# Minibinder design against Chlamydiia endoribonuclease YbeY

A helical tyrosine, able both to stack against a side chain and to hydrogen bond, marks this site on the endoribonuclease YbeY from Chlamydiia. All structures and binding outcomes here are computed, and none is measured.

Target sequence: MIINVFDQQESLKFSLDQLDPLVEQVLQEENRTCDEVSVYFVDTPTISNLHLEYFDDGSTTDCISFPLDEEDDSPYRVLGDVFICPETAIHYAQAHNLDPYEEATLYLVHGLLHLMGYDDIEEEDQREMRQAEQRHMNRLKDLNLCLKPL

Starting binder, 93 residues: NDEYLEIYEELKEIYEKLAENASEEDARQLKKIRKLLKTAKVFFRLIDDDRLREAAKVIVRRVKHLVEQIDSDDDDLEEAIEELKEILERLAQ

This is the structural model for those sequences.
Amino acid sequence: MIINVFDQQESLKFSLDQLDPLVEQVLQEENRTCDEVSVYFVDTPTISNLHLEYFDDGSTTDCISFPLDEEDDSPYRVLGDVFICPETAIHYAQAHNLDPYEEATLYLVHGLLHLMGYDDIEEEDQREMRQAEQRHMNRLKDLNLCLKPL
Amino acid sequence: NDEYLEIYEELKEIYEKLAENASEEDARQLKKIRKLLKTAKVFFRLIDDDRLREAAKVIVRRVKHLVEQIDSDDDDLEEAIEELKEILERLAQ
């Protein structure tokens, strides 16, 4: 599996070496396999422009997920793309007296769960998403795999 | 960024040729390529010069893998694929 990691933003400082074991753990816990997945850490102007380009809505957001995995006939399976805005995680964590590194980790877990078919439109789906998020965050904390400062 | 945006416009033109000549069987791969081109447009416009080469490498890797999955018997489609590959090699430099 190829895990592409790109960090464009400067708001949250962490080593990109942390990403492979984190992403691998989340996929392994879900019994999911793929050949490629991509994770992008971007600033607020960038995520707002991606939001505009994809959804005709230039408002900022915490993350964007693009599921790309097609069943059965694909010889090369691309799980999809996750775009995360750590500045949004920092602002939320400051407002709620939370750890911004844990909040950014939660955004990544949320994005990966979307790539794997979780949804949060209907109320029942929202409960499944929150339960999965909590399960993964607990596991990542136990394994010391959450994002952490340099 | 201006050099990368010029290359993006070349990629967009070639994508349009791919889309015109592709079969319905290739539509999934073309959809994924189109999404990557939208990402490239935003990245090449907004990412600082220090990181543009790295951003370009990620996009080139992704497009190259997707293009290799296009299975075509159409001569016009094969020509467009080869043009795209040439541009991707320039972008990775």
């Amino acid at each position: 599996m190829i895990i592409n990691v790109f960090d464009q933003q400067e708001s949250l400082k962490f080593s990109l070496d942390q990403l492979d074991p984190l992403v691998e753990q989340v996929l392994q816990e879900e019994n999911r396999t793929c050949d490629e997945v991509s994770v992008y850490f971007v600033d607020t102007p960038t995520i707002s422009n991606l939001h505009l380009e994809y959804f005709d809505d230039g408002s900022t957001t915490d993350c964007i997920s693009f599921p790309l995995d097609e069943e059965d006939d694909s010889p090369y399976r691309v799980l999809g793309d996750v775009f995360i805005c750590p500045e949004t995680a920092i602002h939320y964590a400051q407002a709620h007296n939370l750890d911004p590194y844990e909040e950014a980790t939660l955004y990544l877990v949320h994005g990966l769960l979307h790539l794997m078919g979780y949804d949060d439109i209907e109320e029942e789906d929202q409960r499944e998403m929150r339960q999965a998020e909590q399960r993964h965050m607990n596991r990542l904390k136990d394994l010391n795999l959450c994002l952490k400062p340099l | 960024n201006d050099e990368y945006l010029e290359i993006y416009e070349e990629l967009k033109e070639i994508y349009e040729k791919l889309a015109e000549n592709a079969s319905e069987e290739d539509a999934r791969q073309l959809k994924k390529i189109r999404k990557l081109l939208k990402t490239a447009k935003v990245f090449f416009r907004l990412i600082d010069d220090d990181r543009l080469r790295e951003a370009a490498k990620v996009i080139v890797r992704r497009v190259k893998h997707l293009v290799e999955q296009i299975d075509s018997d159409d001569d016009d489609l094969e020509e467009a694929i080869e043009e795209l590959k040439e541009i991707l090699e320039r972008l990775a430099q």

That tyrosine is the target's Y54, and it meets the binder's second helix. The third helix lies across target strands carrying F6, E36, S38 and D81. Each step makes one replacement in the parent, the best binder so far.

Step 1. K35R probably binds much like the parent. In helix 2, the lysine rests against target Y54 and L68, and its backbone hydrogen bonds to Y54. Arginine keeps both Y54 contacts and trades L68 for a hydrogen bond to the target's P67 backbone. One long cation seems as good as the other, and the parent stays.

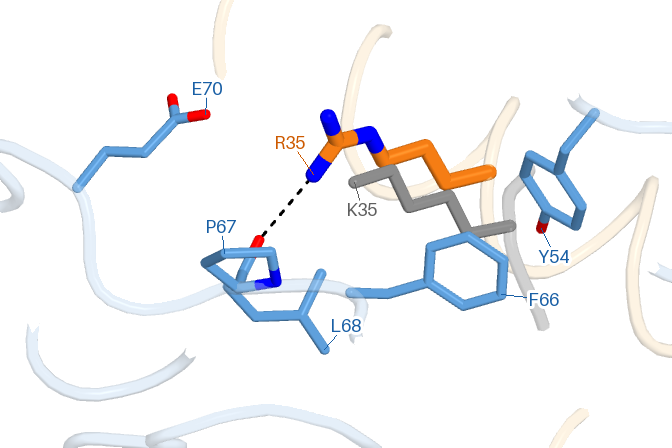
K35R beside target Y54, F66, P67, L68 and E70, with the old side chain gray, the new one orange and target residues blue. Only one of the repeated predictions is pictured each time, with dashes for its possible hydrogen bonds; the description keeps to bonds found in a majority of the models.

Step 2. Carrying K35I, the binder is predicted to attach far more firmly. Isoleucine keeps only the packing against target Y54, so added contacts at this position are not the explanation. A compact nonpolar group plausibly suits the greasy surface of target Y54, F66 and L68 better than a flexible, charged one. This becomes the parent.

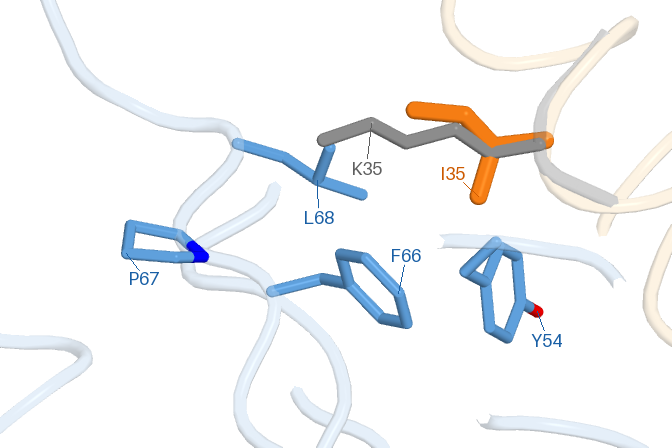
K35I with target Y54, F66, P67 and L68.

Step 3. With R51Q, modelled binding is much looser. The arginine, in the loop before helix 3, only grazes target F6, D7 and Q8, whereas glutamine hydrogen bonds to Q8 and the D7 backbone. Elsewhere, binder F43 loses target F6 and V42, and binder R28 loses its salt bridge to D73. The cost may lie in that rearrangement, and the replacement is dropped.

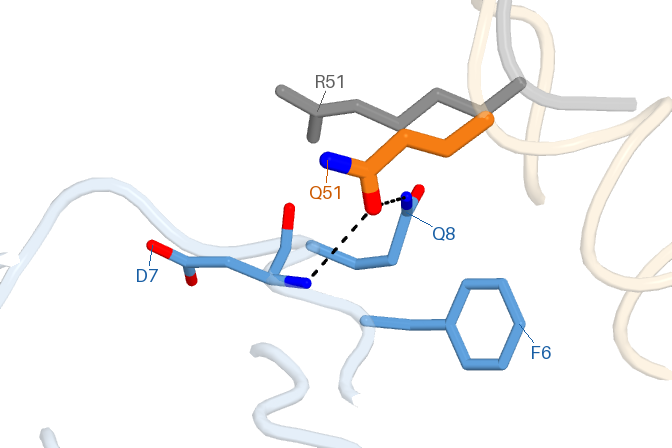
R51Q near target F6, D7 and Q8, with the old binder laid onto the new pose.

Step 4. T39I is probably looser than the parent. The helix 2 threonine hydrogen bonds to target Y54 and touches F83. Isoleucine gives up that bond to contact target L50, F66, D81 and F83, while binder F43 and I47 both leave target F6. Extra bulk may shift the fit in this parent, which is retained.

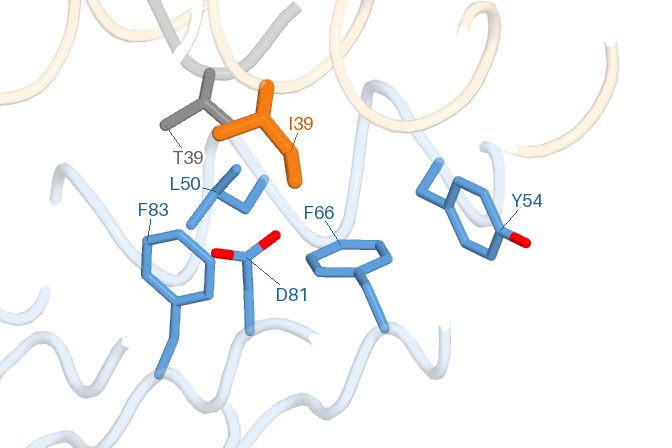
T39I among target L50, Y54, F66, D81 and F83.

Step 5. Carrying I35E, the binder is expected to hold far less firmly. Glutamate still lies against target Y54 and even restores the backbone hydrogen bond. The likely penalty is stripping water from a carboxylate on a nonpolar patch, consistent with isoleucine also outperforming lysine. I35 stays.

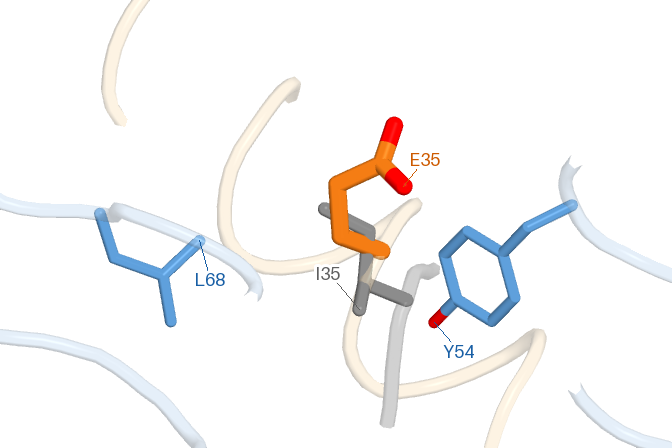
I35E beside target Y54 and L68.

Step 6. Once A55P is introduced, predicted binding tightens. Both residues sit against target F6 near the start of helix 3, where proline is often tolerated. Its ring may cover F6 better or steady the adjoining loop, where the backbone of binder R51 gains a hydrogen bond to target Q8. The proline is carried forward.

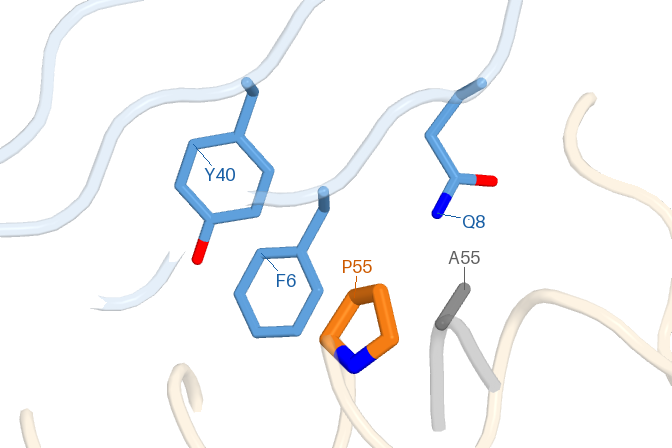
A55P with target F6, Q8 and Y40.

Step 7. I47Q is probably much looser than the parent. The loop isoleucine leans on target Q8, but glutamine finds no stable partner. Binder F43 also loses target T46 and L50, and the new R51 backbone bond disappears. In this parent the replacement seems to unsettle its neighbours, so I47 remains.

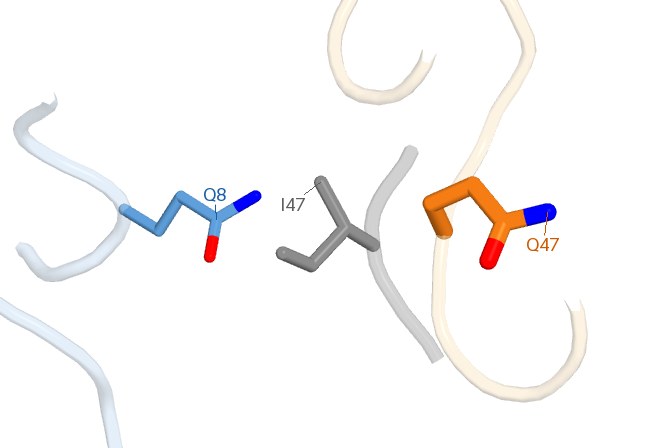
I47Q next to target Q8.

Step 8. Carrying R61W, the binder attaches less firmly in the model. The helix 3 arginine forms a salt bridge with target E36, while tryptophan makes no lasting contact. Losing the charge pair with nothing in return is the likely cause, and R61 is kept.

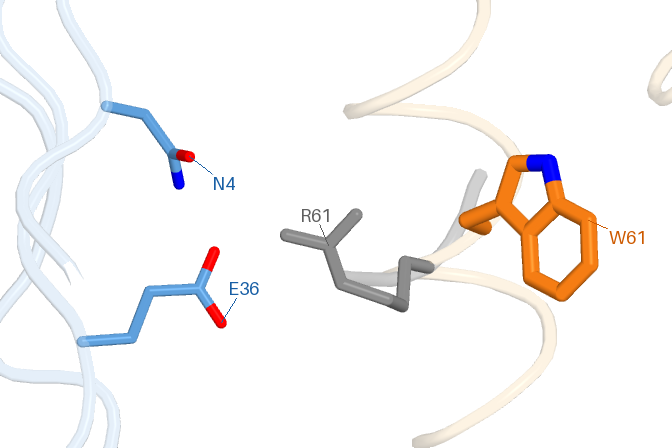
R61W near target N4 and E36.

Step 9. With R62K, computed binding becomes tighter. This helix 3 arginine bridges to target E36 and D81, hydrogen bonds to S38 and packs against E36, L68 and V78. Lysine keeps just the S38 and D81 bonds, while binder V58 gains contact with target N4. The smaller charged group may fit more easily, though the contacts alone do not explain the gain. K62 joins the parent.

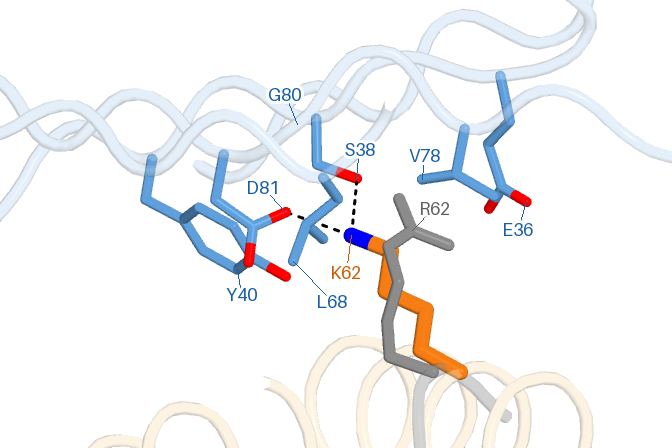
R62K among target E36, S38, Y40, L68, V78, G80 and D81.

Step 10. L66F is probably tighter than the parent. The leucine in helix 3 has no consistent target contact, but phenylalanine reaches target L68 and V78, which R62 touched before its replacement. The ring presumably buries nonpolar surface beyond leucine's reach, and it is carried forward.

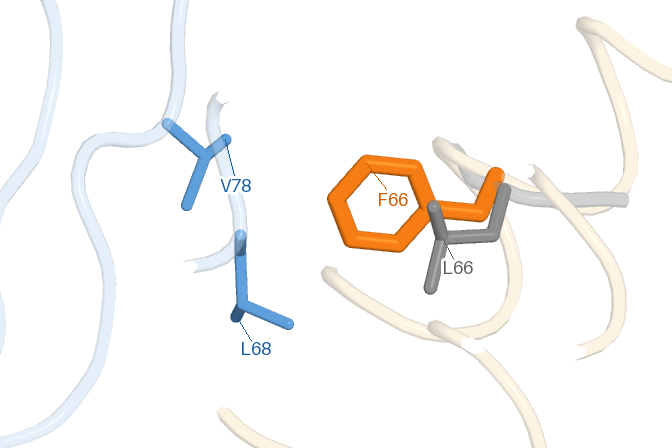
L66F against target L68 and V78.

Step 11. Carrying I47Q, the present parent is predicted to attach about as firmly as before. This time glutamine keeps the packing on target Q8 and adds a hydrogen bond to T46, and binder F43 loses nothing. The penalty in step 7 therefore appears to depend on the surrounding design. Without a gain, I47 stays.

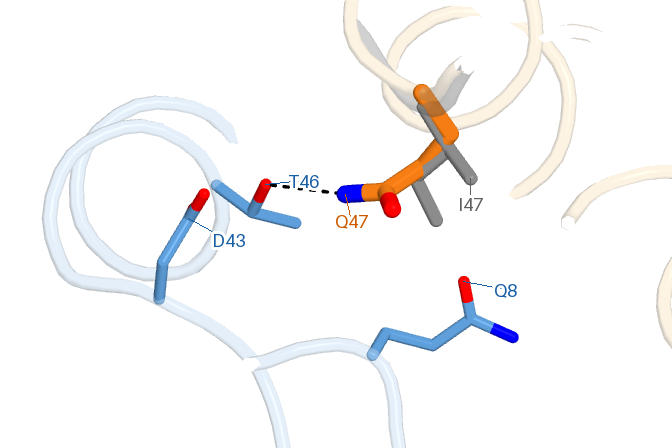
I47Q with target Q8, D43 and T46.

Step 12. With P55H, modelled binding loosens. Histidine keeps proline's contact with target F6 and both touches and hydrogen bonds to Q8. However, binder R51 loses its backbone bond to Q8 and its salt bridge to target E10. A larger residue without proline's rigidity may disturb the loop, and P55 remains.

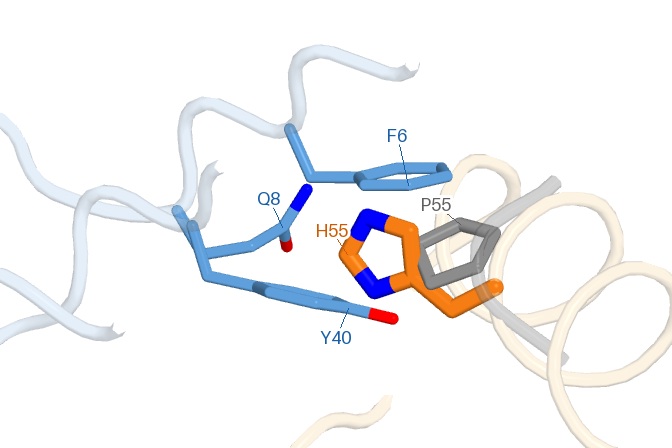
P55H with target F6, Q8 and Y40.

Step 13. T39I is probably indistinguishable from the current parent. Isoleucine again sacrifices hydrogen bonding to target Y54, and lies against target F66, D81 and F83. The trade seems to break even here, so added bulk helps in neither background. Threonine stays.

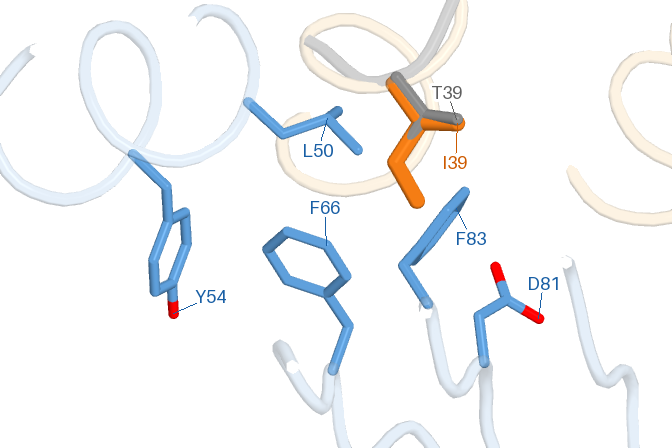
T39I in the later parent, among target L50, Y54, F66, D81 and F83.

Step 14. Carrying R51Q, the binder is now expected to hold with about equal firmness. Arginine hydrogen bonds to target D7 and Q8 and pairs with E10, whereas glutamine merely brushes D7 and Q8. Those bonds appear dispensable, which supports reading step 3 as a wider rearrangement. The parent is unchanged.

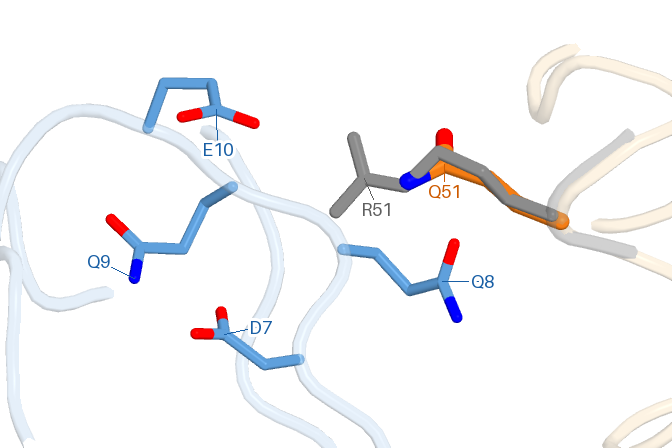
R51Q beside target D7, Q8, Q9 and E10.

Step 15. With E3F, predicted binding is much as before. Neither residue at this helix 1 position keeps contact with the target, so the ring has nothing there to bury. It is not adopted.

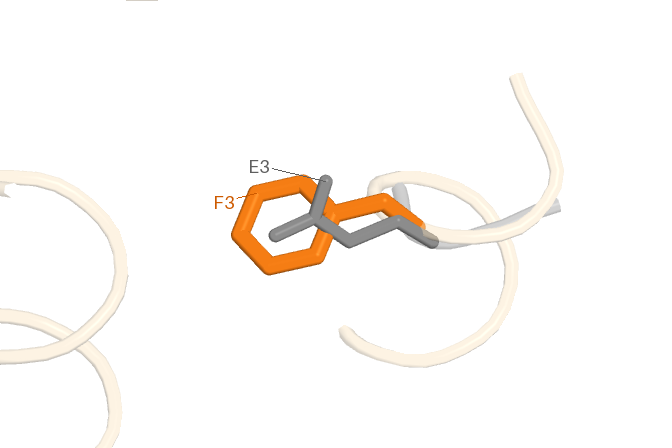
E3F, with no target residue close enough to draw.

The best design comes from step 10 and carries K35I, A55P, R62K and L66F. It is predicted to bind far better than the start, with a confidently modelled interface.

Final binder: NDEYLEIYEELKEIYEKLAENASEEDARQLKKIRILLKTAKVFFRLIDDDRLREPAKVIVRKVKHFVEQIDSDDDDLEEAIEELKEILERLAQ

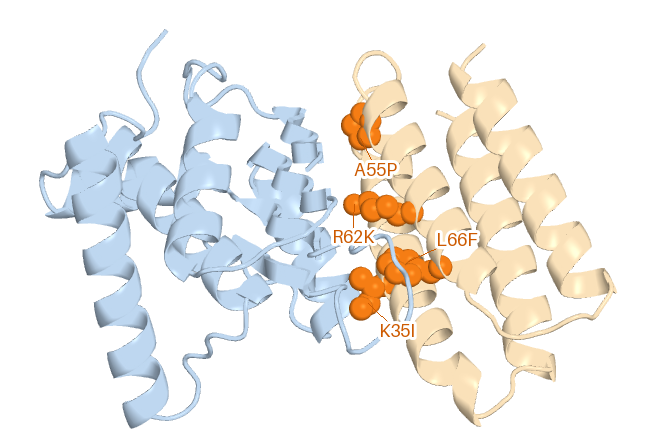
The final complex, with the target pale blue, the binder pale orange and side chains that differ from the start as orange spheres.

The predictions favor nonpolar cover on the patch around target Y54 and L68: isoleucine at binder position 35, against Y54, F66 and L68, and phenylalanine at binder position 66, against L68 and V78. They favor proline at binder position 55, over target F6. The acidic strand residues suit positive partners, with binder R61 facing E36 and binder K62 facing D81 and S38. Binder T39 is worth keeping beside target Y54. Binder F43, which contacts target Y40, V42, T46, L50 and F83, looks central, although it is never varied.

The same predictions argue against charge at binder position 35, histidine at 55 and tryptophan at 61. Isoleucine at 39 and glutamine at 47 or 51 are neutral at best and costly in earlier parents. Extra hydrogen bonds alone are a poor guide to predicted binding on this surface.